Redesigning a nanobody against GldH

The target was the gliding motility-associated lipoprotein GldH from Algoriphagus.

Target sequence: MKTRNKLVIWGLLLSFGALVSCDGNRAFEEFHAFPGETWTLTDTVKFELNKEPNELGETLIGVRFNENYPFSNLYVNFWVNDSSGNVLETKLLNIPLFDSKSGKPIGKGFGDTFTKFDTLRFPLNEKGRSITILQYMRKEEVEGIEAIGIKILKK

Starting nanobody, numbered sequentially along the chain: QVQLVESGGGLVQAGDSLTLSCAASGRNFILITMGWFRQHPGKEREFVASIKVRTGKTYYADSVKGRFTISRDDVKNMVYLQMNSLKPEDTAVYYCAARVINRNGRTSTTEIYWGQGTQVTVSS

All structures and effects on binding described here came from a prediction model, not from laboratory measurement.

1. The first candidate, with glutamine in place of Lys52 in CDR2 and aspartate in place of Arg99 in CDR3, was predicted to bind worse than the starting design. Lys52 had formed salt bridges with the target's Glu37, Asp112 and Glu146, while Arg99 had rested against its Arg64 and Phe110 and hydrogen-bonded to its Thr115. Afterwards the model could not place the binder with confidence. Removing positive charge and adding negative charge near an acidic patch was a plausible cause, though neither substitution could be blamed individually. The starting sequence remained the working design.

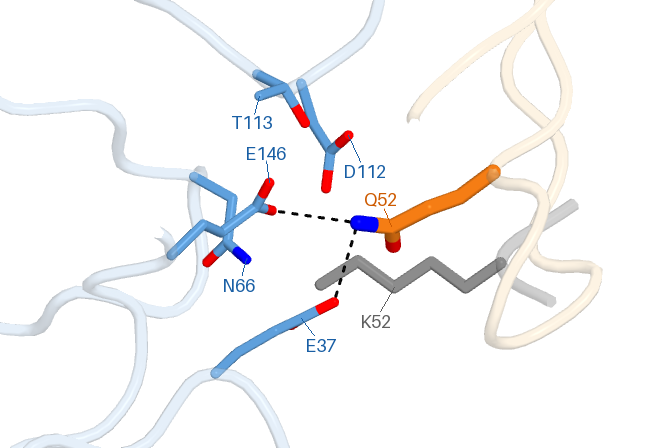
Glutamine in place of Lys52 near target Glu37, Asp112 and Glu146, with the old side chain gray, the new one orange and target residues blue. Here and below, any dashes link polar atoms that lie close in one sampled model; the text follows the consensus of the predictions, so the two can differ.

2. Threonine in place of Ser108 and aspartate in place of Thr109, both in CDR3, came out ahead in the prediction. Ser108 had grazed the target from Glu29 to Phe31; in the shifted pose, Thr108 brushed the stretch from Glu30 to Ala33. Asp109 made no lasting contact, whereas Thr109 had leaned on target Glu29. Such light contacts did not explain the gain. This candidate became the working design.

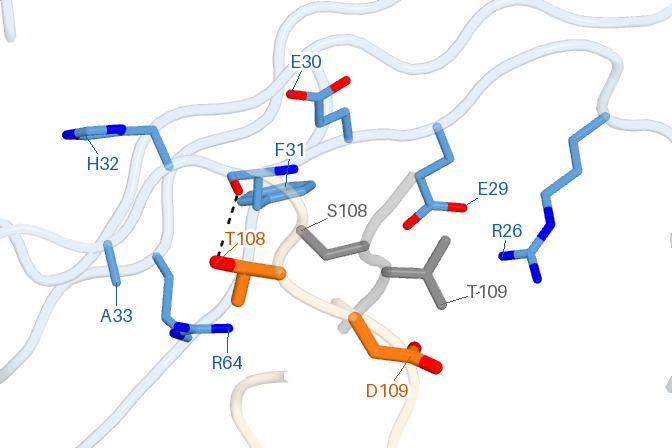
Threonine in place of Ser108 and aspartate in place of Thr109, with target Arg26, Glu29 to Ala33 and Arg64.

3. Isoleucine in place of Asp109, together with lysine in place of Glu111 in CDR3, gave a predicted loss. Ile109 only skimmed target Glu30 and Phe31, and Lys111 found no stable partner to replace the glutamate's salt bridge with target Arg26. As the binder moved, its Glu44 paired with target Lys108, and its Thr108 and Thr110 made backbone hydrogen bonds with target Ala33 and Phe31, respectively. Its Lys52, however, lost target Glu37. With gains and losses so mixed, no single cause stood out, and the pair was dropped.

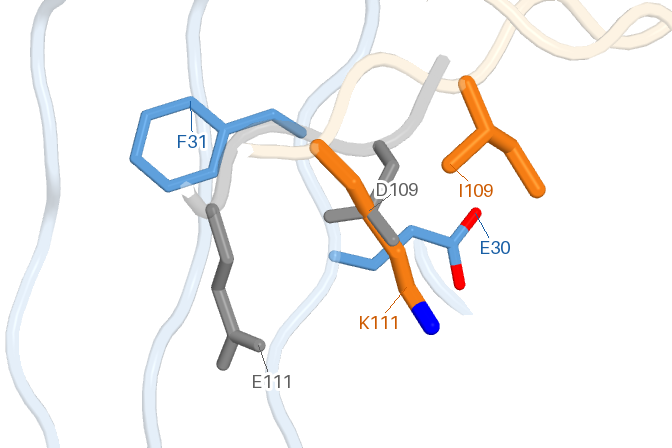
Isoleucine in place of Asp109 and lysine in place of Glu111, with target Glu30 and Phe31 and the old binder laid onto the new pose.

4. With valine in place of Thr107 and phenylalanine in place of Glu111, the next candidate fell far behind in the prediction. These CDR3 positions had supplied packing against target Glu30 and the salt bridge to target Arg26, and no reliable binding arrangement emerged after the change. Hydrophobic side chains may have been poor company for those charged neighbors, but their separate effects were unknown. Neither was kept.

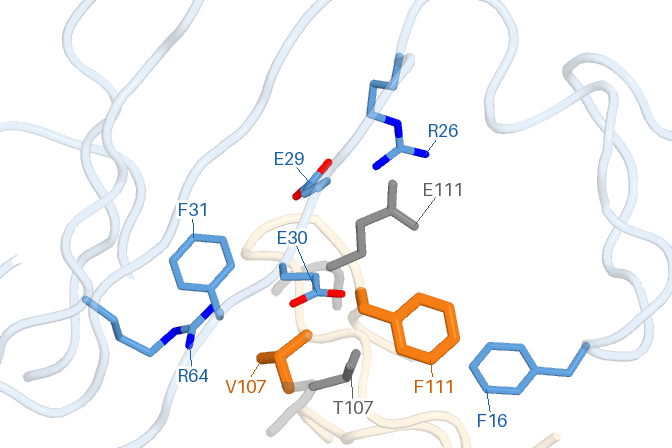
Valine in place of Thr107 and phenylalanine in place of Glu111, near target Phe16, Arg26, Glu30 and Arg64.

5. Serine in place of Thr33 in CDR1 and arginine in place of Thr108 were predicted to be tolerated. Serine lay against target Phe110 as threonine had, so that contact apparently did not require the extra methyl group. Arg108 kept only a glancing contact with target Ala33. In the altered pose, the binder's Arg99 reached target Thr113, and its Asp109 met target Phe31 and formed a salt bridge with target Arg64, while its Lys52 lost target Glu37. The working design stayed as it was.

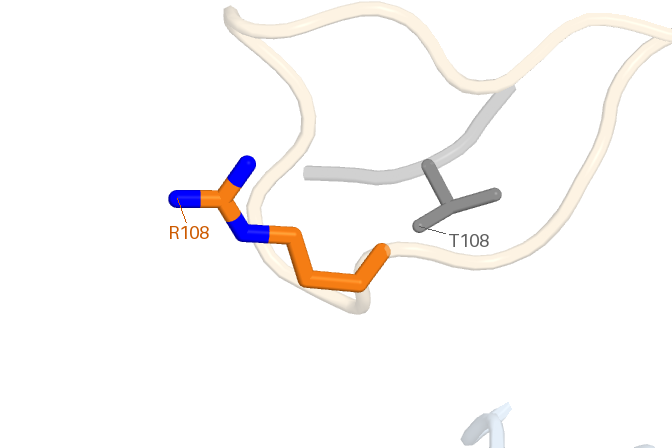
Arginine in place of Thr108, with the old binder laid onto the new pose and no target residue close enough to be drawn.

6. Arginine in place of Lys52, on its own, left predicted binding about the same. It preserved the lysine's salt bridges to target Glu37, Asp112 and Glu146 and its hydrogen bond to target Thr113. Elsewhere, the binder's Arg106 settled against target Glu30. Either long, positively charged side chain seemed able to serve the acidic patch, and the working design kept its lysine.

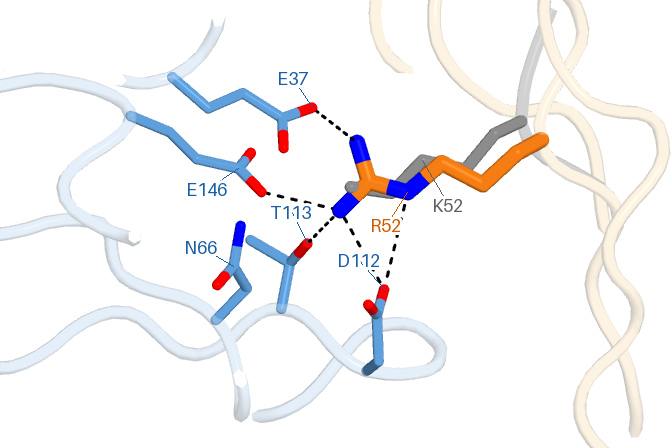
Arginine in place of Lys52, with target Glu37, Asp112, Thr113 and Glu146.

7. Proline in place of Tyr59 in CDR2 was also predicted to be tolerated. The tyrosine had covered target Gly111 and Asp112 and hydrogen-bonded to the latter. Proline, smaller and lacking a hydroxyl, retained only Gly111. The pose shifted, however, and the binder's Lys57 formed a salt bridge with target Asp112, which may have made up the difference. The substitution was not adopted.

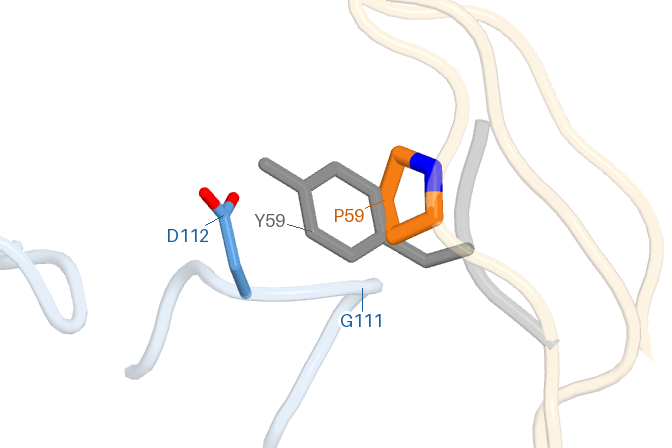
Proline in place of Tyr59, beside target Gly111 and Asp112.

8. Serine in place of both Arg106 and Thr108 in CDR3 made no appreciable difference to the prediction. Position 106 still just brushed target Glu30. Ser108 exchanged the threonine's faint contacts for hydrogen bonds to target Arg26 and Glu29, and it packed against Glu29 too. The binder's Asp109 gained a backbone hydrogen bond to that glutamate and came to rest on target Phe31 and Arg64. More contacts did not amount to better predicted binding, and the working design was unchanged.

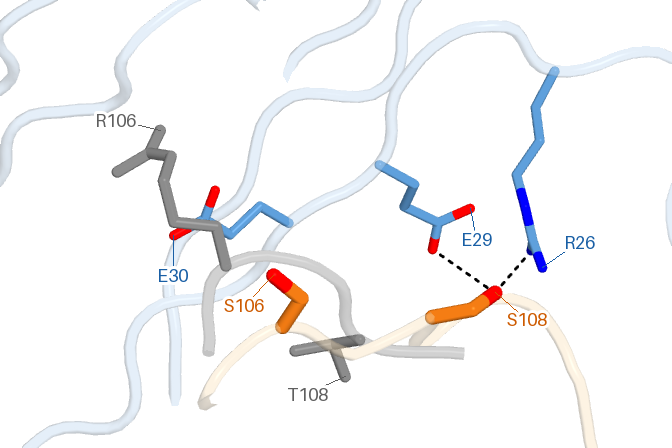
Serine in place of Arg106 and Thr108, with target Arg26, Glu29 and Glu30 and the old binder laid onto the new pose.

9. Glycine in place of Arg106 was predicted to be damaging. The arginine had only grazed target Glu30, and glycine held no contact at all. So small a change at the interface hardly explained the loss; glycine may instead have made CDR3 too flexible. Arg106 stayed.

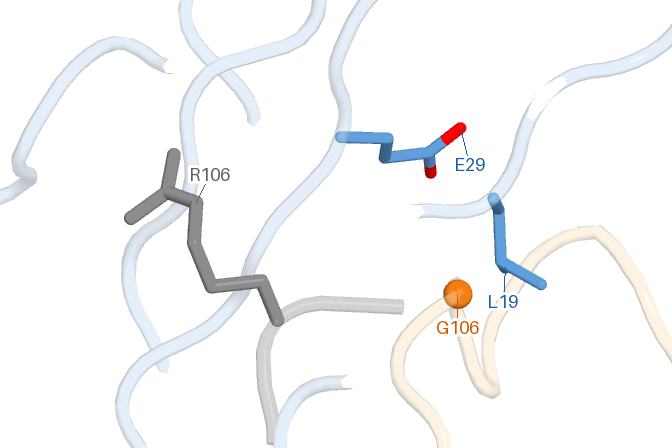
Glycine in place of Arg106, with target Leu19 and Glu29 and the old binder laid onto the new pose.

10. Leucine in place of Lys52 produced a large predicted loss. Where lysine had engaged target Glu37, Asp112, Glu146 and Thr113, leucine could offer neither charge nor a side-chain hydrogen bond, and the model no longer settled on a trustworthy complex. Set beside the tolerated arginine, this single substitution suggested that the acidic patch needed a positive partner. It was discarded.

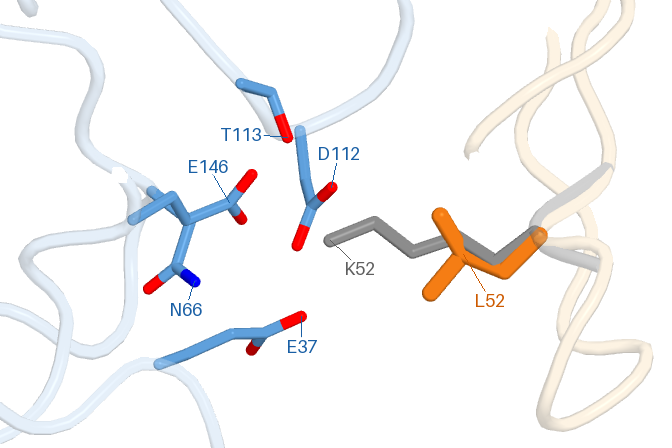
Leucine in place of Lys52, laid onto the earlier design's pose, with target Glu37, Asp112, Thr113 and Glu146.

11. Tyrosine in place of Arg106 came out level in the prediction. The pose moved, and a slight touch on target Glu30 gave way to an equally slight one on target His32. Positive charge thus seemed dispensable at this peripheral position, although the aromatic ring brought no advantage. The working design retained arginine.

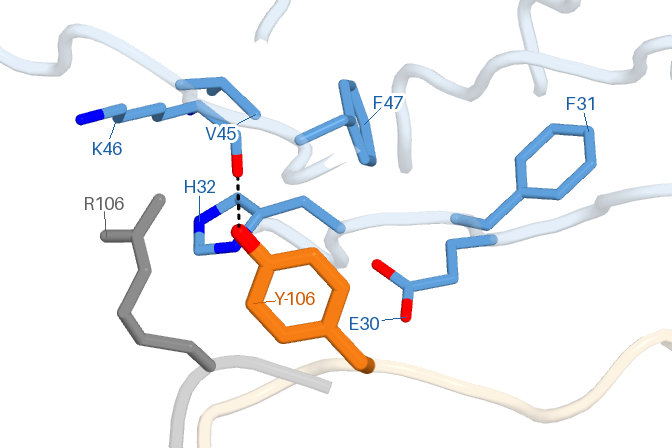
Tyrosine in place of Arg106, near target Glu30, Phe31 and His32, with the old binder laid onto the new pose.

12. With serine in place of Gly35 in CDR1, the nanobody was predicted to bind far worse. Gly35 had been at the very edge of contact with target Phe110, a ring also surrounded by the binder's Thr33, Phe37, Phe47, Ser50 and Ala97. With serine there, no dependable pose was found. The likely reading was that glycine left room for the ring, and that even a small side chain crowded the pocket. Glycine was kept.

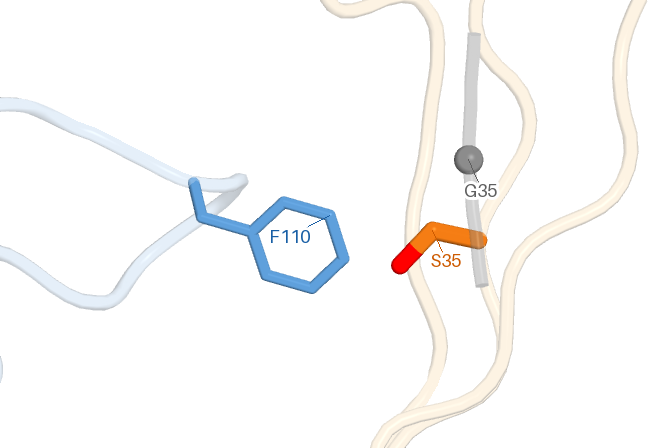
Serine in place of Gly35, beside target Phe110.

13. Serine in place of Arg106 and tyrosine in place of Thr108 came out behind in the prediction. The binder shifted, Ser106 lost the faint contact with target Glu30, and Tyr108 merely skimmed target His32 and Ala33. Serine at 106 had been tolerated in candidate 8, which cast some suspicion on the aromatic ring, but tyrosine was not tested alone. Both substitutions were set aside.

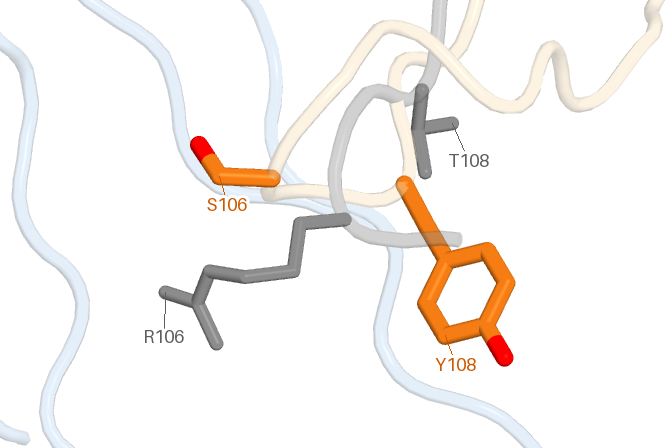
Serine in place of Arg106 and tyrosine in place of Thr108, with the old binder laid onto the new pose and no target residue close enough to be drawn.

14. Aspartate in place of Thr110 and lysine in place of Glu111, neighbors in CDR3, were predicted to be advantageous. Thr110 had made only marginal contact with target Glu29, Phe31 and Arg64. In the new pose, Asp110 formed a salt bridge with Arg64, packed against Phe31, made a backbone hydrogen bond to Glu29, and both touched and hydrogen-bonded to target Thr115. Lys111 gave up the salt bridge to target Arg26 and just grazed target Ser21. The new charge pair at Arg64 was an attractive explanation, though the two substitutions were not separated here. Both entered the working design.

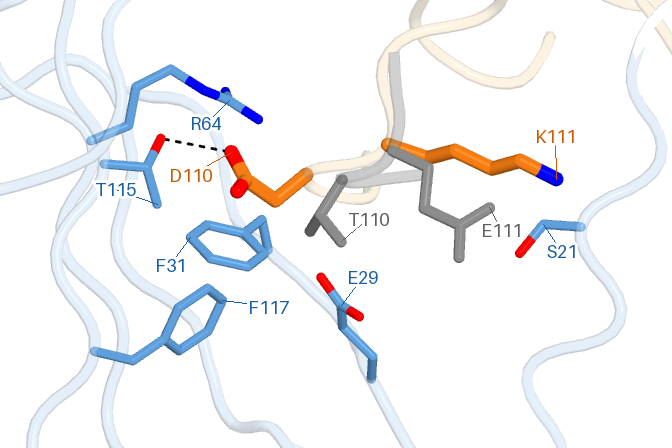
Aspartate in place of Thr110 and lysine in place of Glu111, with target Ser21, Glu29, Phe31, Arg64 and Thr115 and the old binder laid onto the new pose.

15. Arginine in place of Lys52, now with lysine in place of Asn104 in CDR3, gave a predicted gain. Arg52 kept the lysine's partners, and position 104 had no persistent contact before or after. The differences lay elsewhere, as the pose shifted. The binder's Arg99 stopped packing on target Arg64, hydrogen-bonded to target Thr113 and formed a salt bridge with target Glu146. Its Asp110 gave up a backbone bond to target Glu29 and took over from its Thr108 in pairing with the backbone of target Phe31. Arg52 alone had been neutral in an earlier background, so the credit could not be assigned. Both were carried forward.

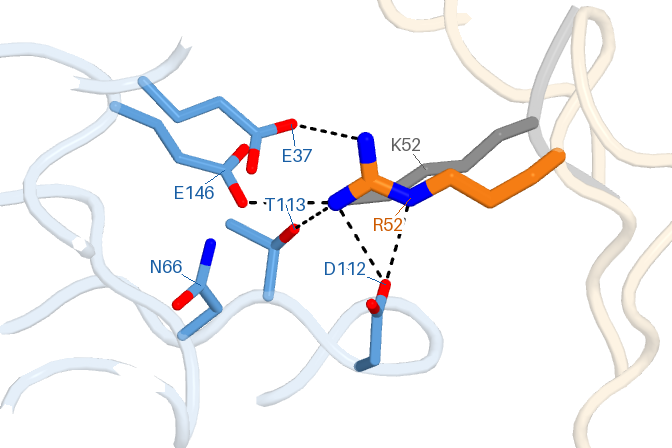
Arginine in place of Lys52, shown with target Glu37, Asn66, Asp112, Thr113 and Glu146.

16. Isoleucine in place of Asp110 was predicted to be severely damaging. The aspartate had paired with the backbone of target Phe31, packed against target Phe31, Ala33 and Ala147, and held target Arg64 through a salt bridge and a backbone hydrogen bond. Isoleucine managed only light contact with Ala33 and Arg64. The binder moved, and its Arg52 lost the hydrogen bond to target Thr113. Its Arg99 packed on that threonine and escaped the like charge of Arg64, evidently without compensating. This single substitution suggested that a small acidic residue anchored CDR3 here, and Asp110 stayed.

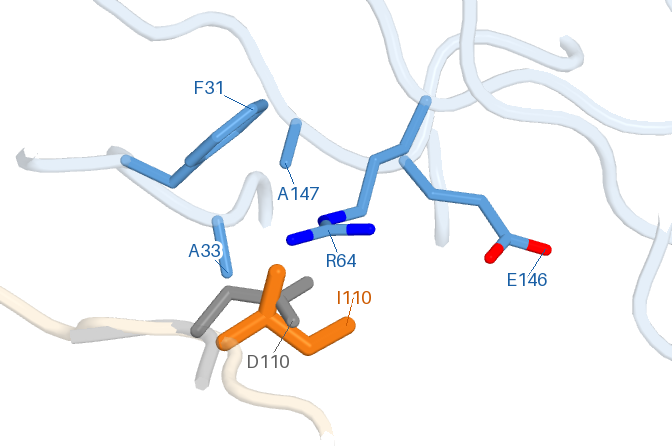
Isoleucine in place of Asp110, with target Phe31, Ala33, Arg64, Glu146 and Ala147.

17. Isoleucine in place of Asp109, this time alone, was predicted to bind better. The aspartate had scarcely reached target Phe31, whereas isoleucine packed against target Glu30. The pose adjusted, and the binder's Thr108 gained a backbone hydrogen bond with target Ala33. Isoleucine favors extended backbones and may have helped CDR3 lie along this target strand, while also removing a negative charge near Glu30. The same substitution had been part of a predicted loss in candidate 3, so its value probably depended on its neighbors. It joined the working design.

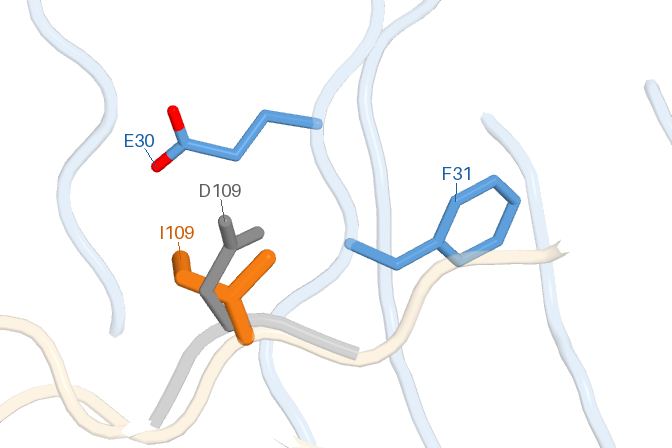
Isoleucine in place of Asp109, beside target Glu30 and Phe31.

18. Tyrosine in place of Asn102 in CDR3 came out ahead in the prediction. Neither residue made sustained contact with the target, so the contacts offered no explanation; an effect on the loop's shape was only a possibility. The substitution was kept.

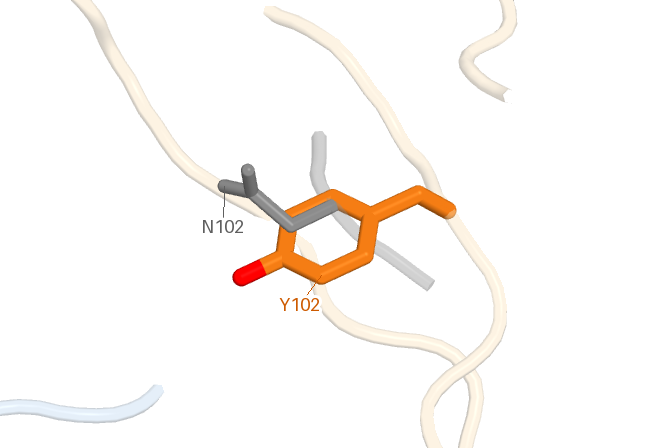
Tyrosine in place of Asn102, with no target residue close enough to be drawn.

That last candidate was the best overall, with a confidently modelled interface and far better predicted binding than the start. It differed from the starting nanobody by Arg52, Tyr102, Lys104, Thr108, Ile109, Asp110 and Lys111.

Final sequence: QVQLVESGGGLVQAGDSLTLSCAASGRNFILITMGWFRQHPGKEREFVASIRVRTGKTYYADSVKGRFTISRDDVKNMVYLQMNSLKPEDTAVYYCAARVIYRKGRTTIDKIYWGQGTQVTVSS

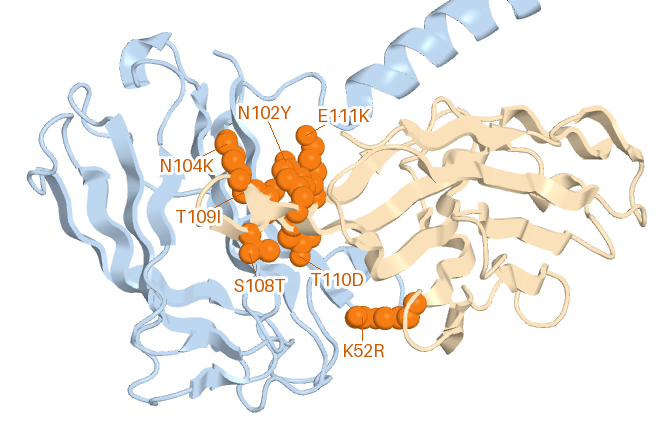
The whole final complex, with the target pale blue, the binder pale orange and the side chains that differ from the start as orange spheres.

What, then, did the predictions favor against GldH? First, they favored a pocket for target Phe110, lined by the binder's Thr33, Phe37, Phe47, Ser50, Ala97, Arg99 and Ile112, with glycine at 35 apparently leaving the necessary space. Second, they favored lysine or arginine at binder position 52, facing target Glu37, Asp112 and Glu146, with the binder's Arg99 also reaching Glu146. Third, they favored a CDR3 that paired with the backbone of the target strand from Glu30 to Ala33, using Thr108 and Asp110. That aspartate also met the charge of target Arg64, while the binder's Ile109 and, in the final model, Lys104 engaged target Glu30.

The models were more forgiving at binder positions 59 and 106, although glycine at 106 was a predicted loss. The clearest things to avoid, by these predictions, were a side chain at 35, even one as small as serine, and a hydrophobic replacement for the charge at 52 or 110.